User: An arginine held between two antibody aspartates marks this site on a Paenibacillus UvrD-like helicase C-terminal domain-containing protein.

Target: MALESPNEFIVLDTFFVQGRGFVFCTTLPEEYEGKISVYNELVFDNHEKYTVIAIERARSSIGLSRNIGILIRGDLKQDKSFYYKKKFKII

Starting Fv: VH: DVKLVESGGGLVKLGGSLKLSCAASGFTFSSYDMSWVRQTPEKRLELVAVILADEIYEYYPDTVKGRFTISRDNAQNTLYLQMSSLKSEDTALYYCARGNEESPSAFAYWGQGTTLTVSS VL: DVVMTQTPLSLPVSLGDQASISCRSSQSLLSFSGNNRLHWYLQKPGQSPKLLIYKVSDRFSGVPDRFSGSGSGTDFTLKISRVEAEDLGVYFCSQSLFFTSTFGGGTKLEIK

How should I read the steps?

Model: Every structure, and every judgment of stronger, weaker or unchanged binding, is computed rather than measured. Numbering is sequential along each chain. Antibody residues are labelled heavy or light; all others are the target's.

User: Verdict on light lysine 55 to tyrosine, phenylalanine 98 to leucine and phenylalanine 99 to tyrosine?

Model: Strongly detrimental, as predicted. Originally, light Phe98 nestles among target Val23, Ala54, Ile55 and Leu71, light Phe99 meets Glu56 and Arg57, and light Lys55 has no lasting partner. The variant cannot be placed reliably, leaving the cause open.

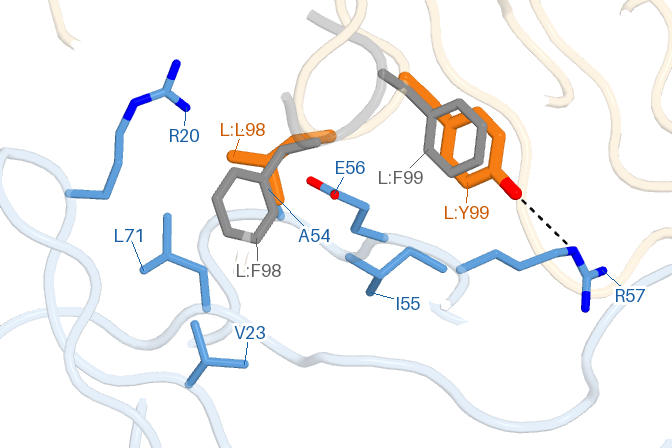
Light phenylalanine 98 to leucine and phenylalanine 99 to tyrosine near Val23, Glu56 and Arg57, with old side chains gray, new ones orange and target residues blue. These views use one predicted model apiece and draw its polar contacts as dashes; the text follows the consensus of the predictions, so the two can differ.

User: I only have budget for improved binding. Does heavy aspartate 54 to lysine with light leucine 97 to phenylalanine qualify?

Model: It doesn't; predicted binding falls sharply. Heavy Asp54 pairs with target Arg57, and light Leu97 rests against Arg20. Lysine might repel Arg57, but no dependable structure confirms that.

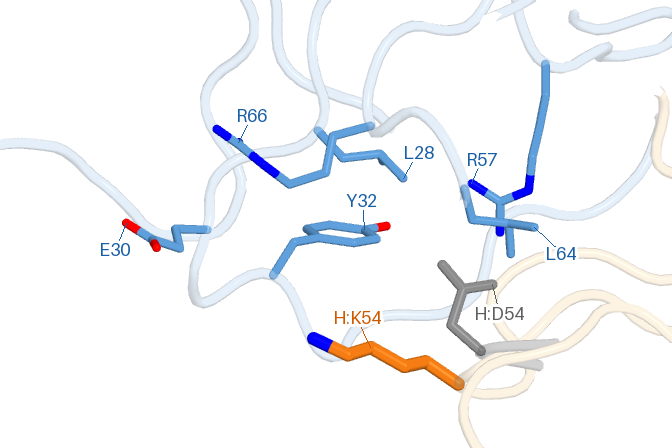
Heavy aspartate 54 to lysine near target Arg57 and Leu64.

User: Which way does affinity shift with heavy aspartate 33 to asparagine and light serine 33 to leucine?

Model: Far downward, in the prediction. Asparagine lacks the charge for heavy Asp33's salt bridge to Arg57, and leucine adds bulk where light Ser33 grazes Ala58. With the binding geometry unresolved, either could be responsible.

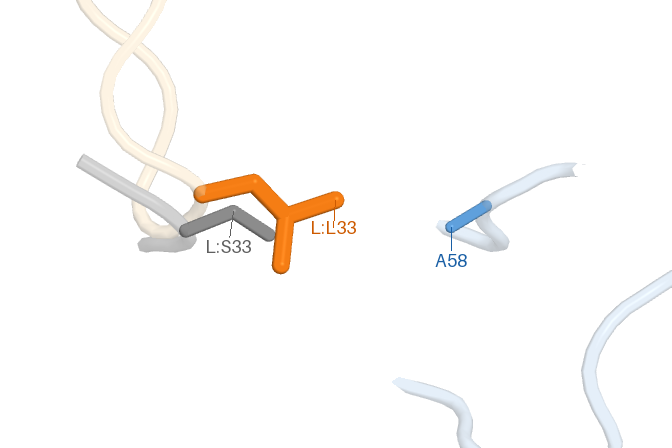
Light serine 33 to leucine near target Ala58.

User: Verdict on heavy proline 104 to glycine and light arginine 37 to leucine?

Model: Detrimental, as modelled. Heavy Pro104 only brushes Ser60, whereas light Arg37 forms a salt bridge with Glu56 and a hydrogen bond to Ala58's backbone. Leucine can make neither, a plausible cause, though contacts with Arg57 also disappear.

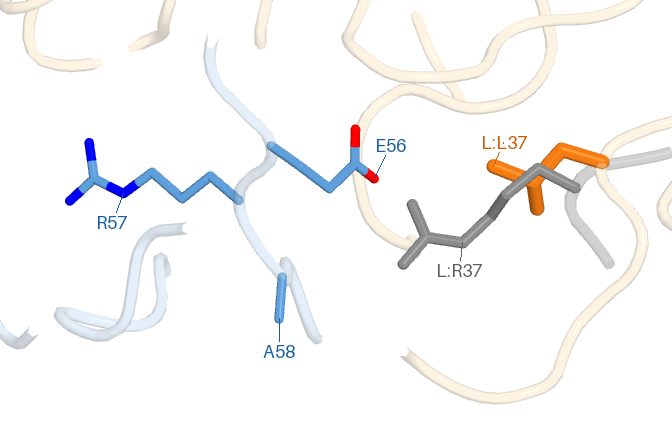
Light arginine 37 to leucine near target Glu56 and Ala58.

User: Does heavy glycine 99 to serine, with light lysine 55 to tyrosine and phenylalanine 99 to tyrosine, merit my budget?

Model: It does; predicted binding rises, and this becomes the working design. Light Tyr55 gains packing against Arg59, light Tyr99 hydrogen-bonds to Arg57, and heavy Ser99 has no stable target contact. Credit cannot be divided, but both tyrosines appear in the first step, casting suspicion on light Leu98 there.

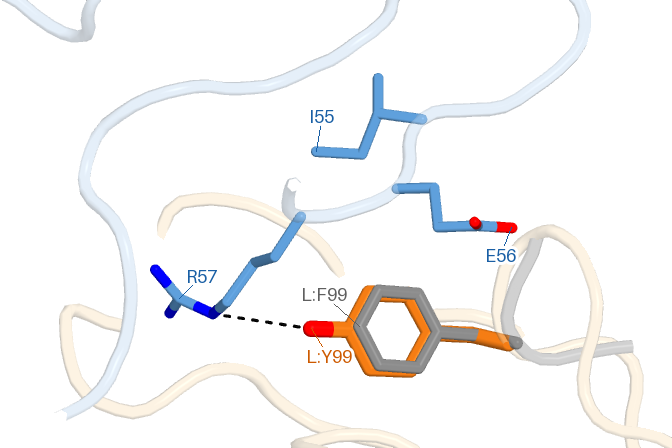
Light phenylalanine 99 to tyrosine near target Glu56 and Arg57.

User: Predict the direction for light serine 33 to glutamine and phenylalanine 98 to leucine.

Model: Downward; expected affinity drops steeply. Light Gln33 adds packing against Ala58 and Arg59, but light Leu98 loses the ring's contacts with Val23 and Ile55. Leucine probably underfills this hydrophobic patch.

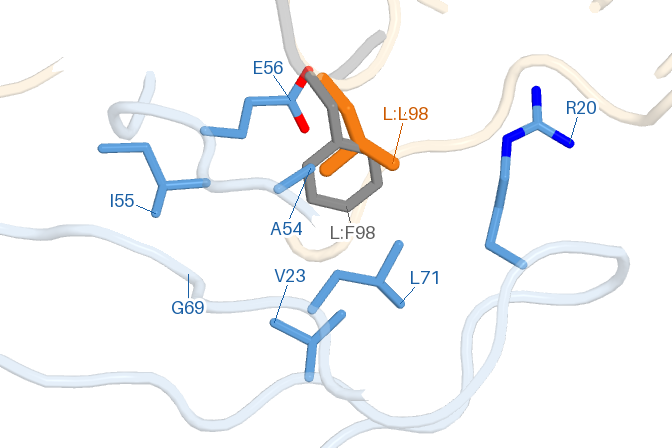
Light phenylalanine 98 to leucine near target Val23, Ile55 and Leu71.

User: Verdict on light phenylalanine 60 to alanine and phenylalanine 98 to leucine?

Model: Strongly detrimental by computation, with no trustworthy placement. Light Phe60 has no regular target contact, so the loss of light Phe98 is again suspect, although alanine could disturb the antibody itself.

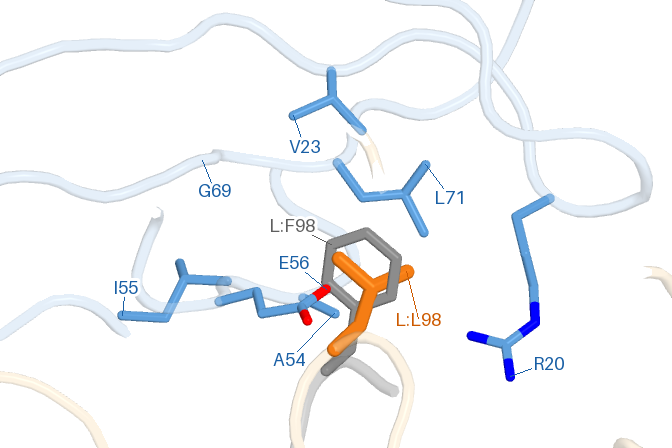
Light phenylalanine 98 to leucine near target Arg20, Val23 and Ala54.

User: Does heavy proline 104 to glycine with light serine 33 to glutamine qualify for funding?

Model: It qualifies; modelled binding goes up, and both substitutions stay. Light Gln33 keeps serine's hydrogen bond to Arg59's backbone and lies against Ala58 and Arg59. Heavy Gly104 gives up proline's contacts with Arg57 and Leu64. Heavy Asp33's salt bridge also goes, so it appears dispensable here.

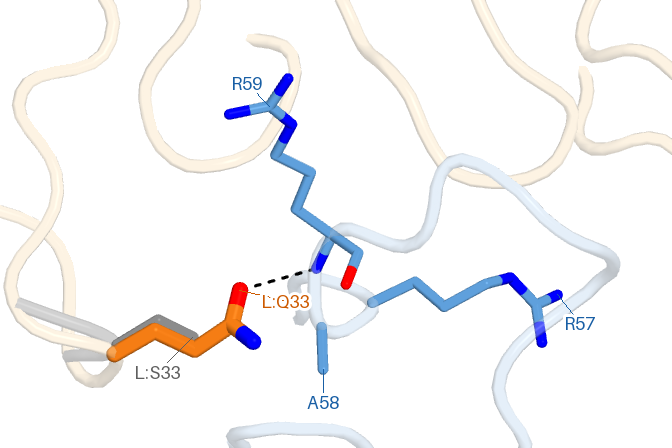
Light serine 33 to glutamine near target Ala58 and Arg59.

User: Where does affinity go with heavy tyrosine 57 to arginine and serine 103 to asparagine?

Model: Far downward, the prediction says. Heavy Tyr57 covers Ala54 and Ile55, while heavy Ser103 hydrogen-bonds to the backbone of Ser60, Gly63 and Ser65. Charge may suit the first spot poorly, or bulk the second; the variant's structure is too uncertain to tell.

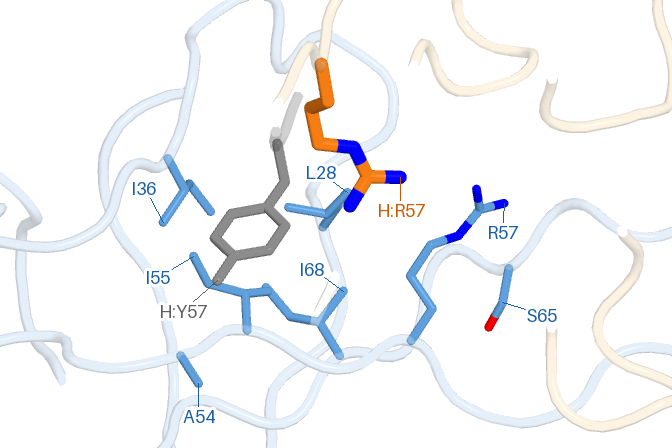
Heavy tyrosine 57 to arginine near target Ala54 and Ile55.

User: Verdict on light glutamine 33 to serine and tyrosine 55 to lysine?

Model: Predicted to be detrimental. Light Ser33 merely skims Ala58 and Arg59, light Lys55 puts positive charge beside Arg59, and light Asp58 loses its salt bridge to that arginine. Both reversions plausibly loosen the hold on this loop.

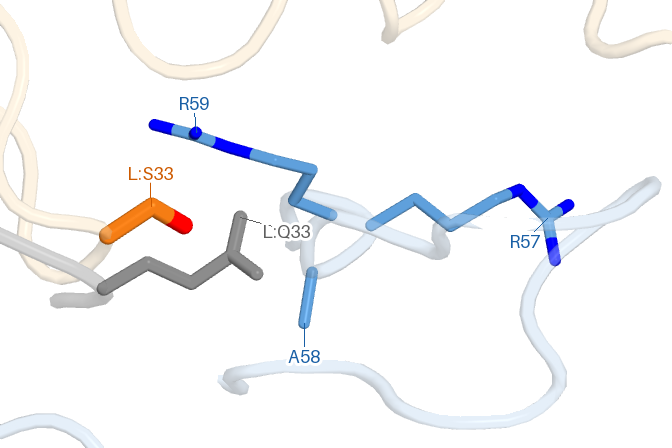
Light glutamine 33 to serine near target Ala58 and Arg59.

User: Is heavy serine 103 to isoleucine with light tyrosine 99 to leucine worth my budget?

Model: It isn't; computed binding goes down. Heavy Ile103 loses serine's hydrogen bonds, and light Leu99 loses tyrosine's packing against Glu56 and its bond to Arg57's backbone. Both positions seem to benefit from polar groups.

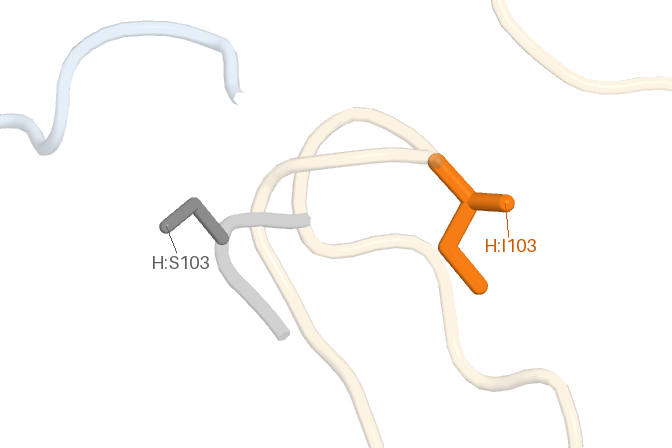
Heavy serine 103 to isoleucine, with the old binder overlaid on the new pose and no target residue close enough to draw.

User: Predict the shift for heavy aspartate 54 to glycine and light serine 96 to aspartate.

Model: Upward; predicted affinity rises, and both join the working design. Heavy Asp54's salt bridge disappears, but the backbone of heavy Ala53 now hydrogen-bonds to Arg57, perhaps because glycine lets the loop adjust. Light Phe98 also reaches Val17. Light Asp96 loses serine's faint touch on Glu56, so its contacts explain no gain.

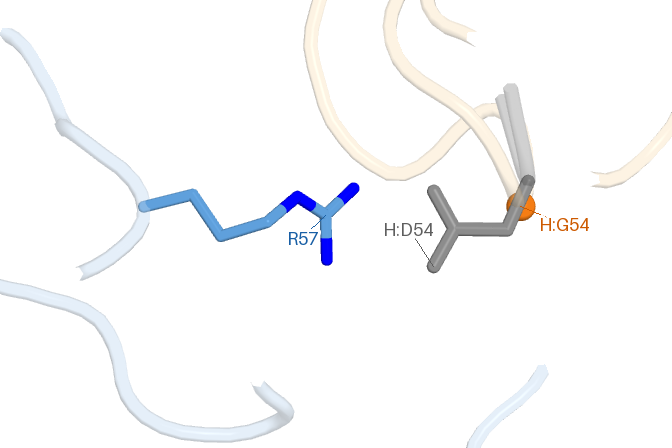
Heavy aspartate 54 to glycine near target Arg57.

User: Verdict on heavy tyrosine 57 to aspartate, with light tyrosine 55 to aspartate and leucine 97 to serine?

Model: Strongly detrimental, as modelled. Light Asp55 gains a salt bridge to Arg59, and heavy Asp57 bonds to Ile36 and Ser37. However, the aromatic cover on Val38, Ala54 and Ile55 goes, light Ser97 hardly reaches Arg20, and heavy Glu55 displaces heavy Ile56 from Leu28 and Tyr32. The polar gains apparently cannot repay the lost packing.

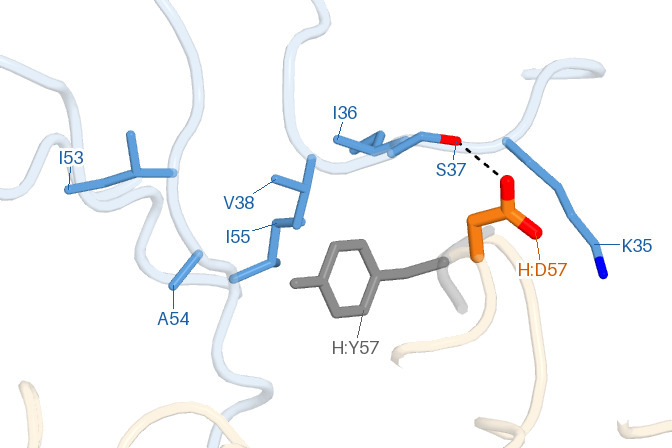
Heavy tyrosine 57 to aspartate near target Ile36, Ser37 and Val38.

User: Does heavy tyrosine 32 to phenylalanine with light serine 31 to methionine make my budget?

Model: It doesn't; expected binding declines. Light Met31 presses against Glu56, which serine only grazes, but light Ser28 loses Gln18. Neither ring at heavy position 32 holds the target, and the contacts offer no clear explanation.

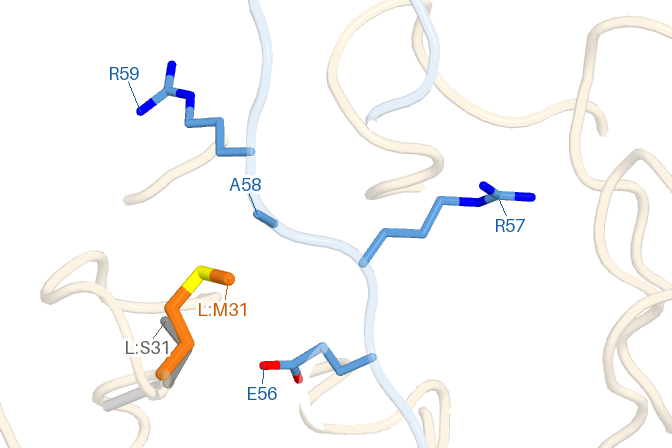
Light serine 31 to methionine near target Glu56.

User: Which direction for heavy tyrosine 32 to phenylalanine and glutamate 55 to isoleucine?

Model: Downward; predicted affinity drops. Heavy Glu55 only brushes Gly34 and Lys35, whereas isoleucine takes over Leu28 and Tyr32 from heavy Ile56, which moves toward Lys35. That exchange may be unfavorable, but heavy Phe32, shared with the previous step, could also be responsible.

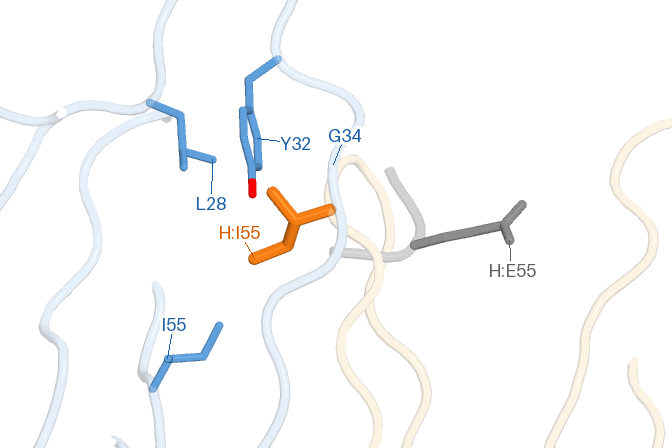
Heavy glutamate 55 to isoleucine near target Leu28 and Tyr32.

User: Which design comes out best, and what does this target want?

Model: The working design, predicted to be far better than the start, carries heavy Gly54, Ser99 and Gly104 with light Gln33, Tyr55, Asp96 and Tyr99.

Sequence: VH: DVKLVESGGGLVKLGGSLKLSCAASGFTFSSYDMSWVRQTPEKRLELVAVILAGEIYEYYPDTVKGRFTISRDNAQNTLYLQMSSLKSEDTALYYCARSNEESGSAFAYWGQGTTLTVSS VL: DVVMTQTPLSLPVSLGDQASISCRSSQSLLSFQGNNRLHWYLQKPGQSPKLLIYYVSDRFSGVPDRFSGSGSGTDFTLKISRVEAEDLGVYFCSQDLFYTSTFGGGTKLEIK

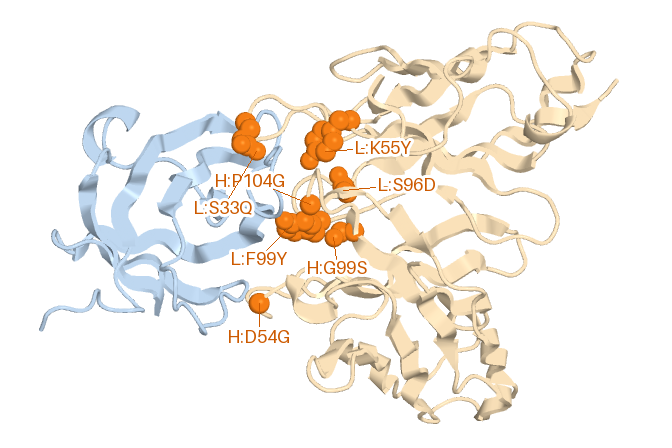
The final complex, with the target pale blue, the binder pale orange and side chains that differ from the start as orange spheres.

The predictions favor aromatic rings over the target's hydrophobic strands: light Phe98 on Val23, Ile55 and Leu71, light Phe32 on Phe15, and heavy Tyr57 on Val38 and Ala54. Nearby, aliphatic heavy Ile56 covers Leu28 and Tyr32.

They also favor polar partners along the stretch beginning at target Glu56: positive light Arg37 for that glutamate, hydrogen bonds from light Tyr99 and heavy Ala53's backbone for Arg57, and light Gln33, Tyr55 and Asp58 around Arg59. Arg57 does not appear to need a salt bridge.

They disfavor leucine at light positions 37 and 98, charge at heavy position 57, larger residues at heavy position 103, and positive charge beside Arg59. Because the substitutions come in groups, each of these preferences remains an inference.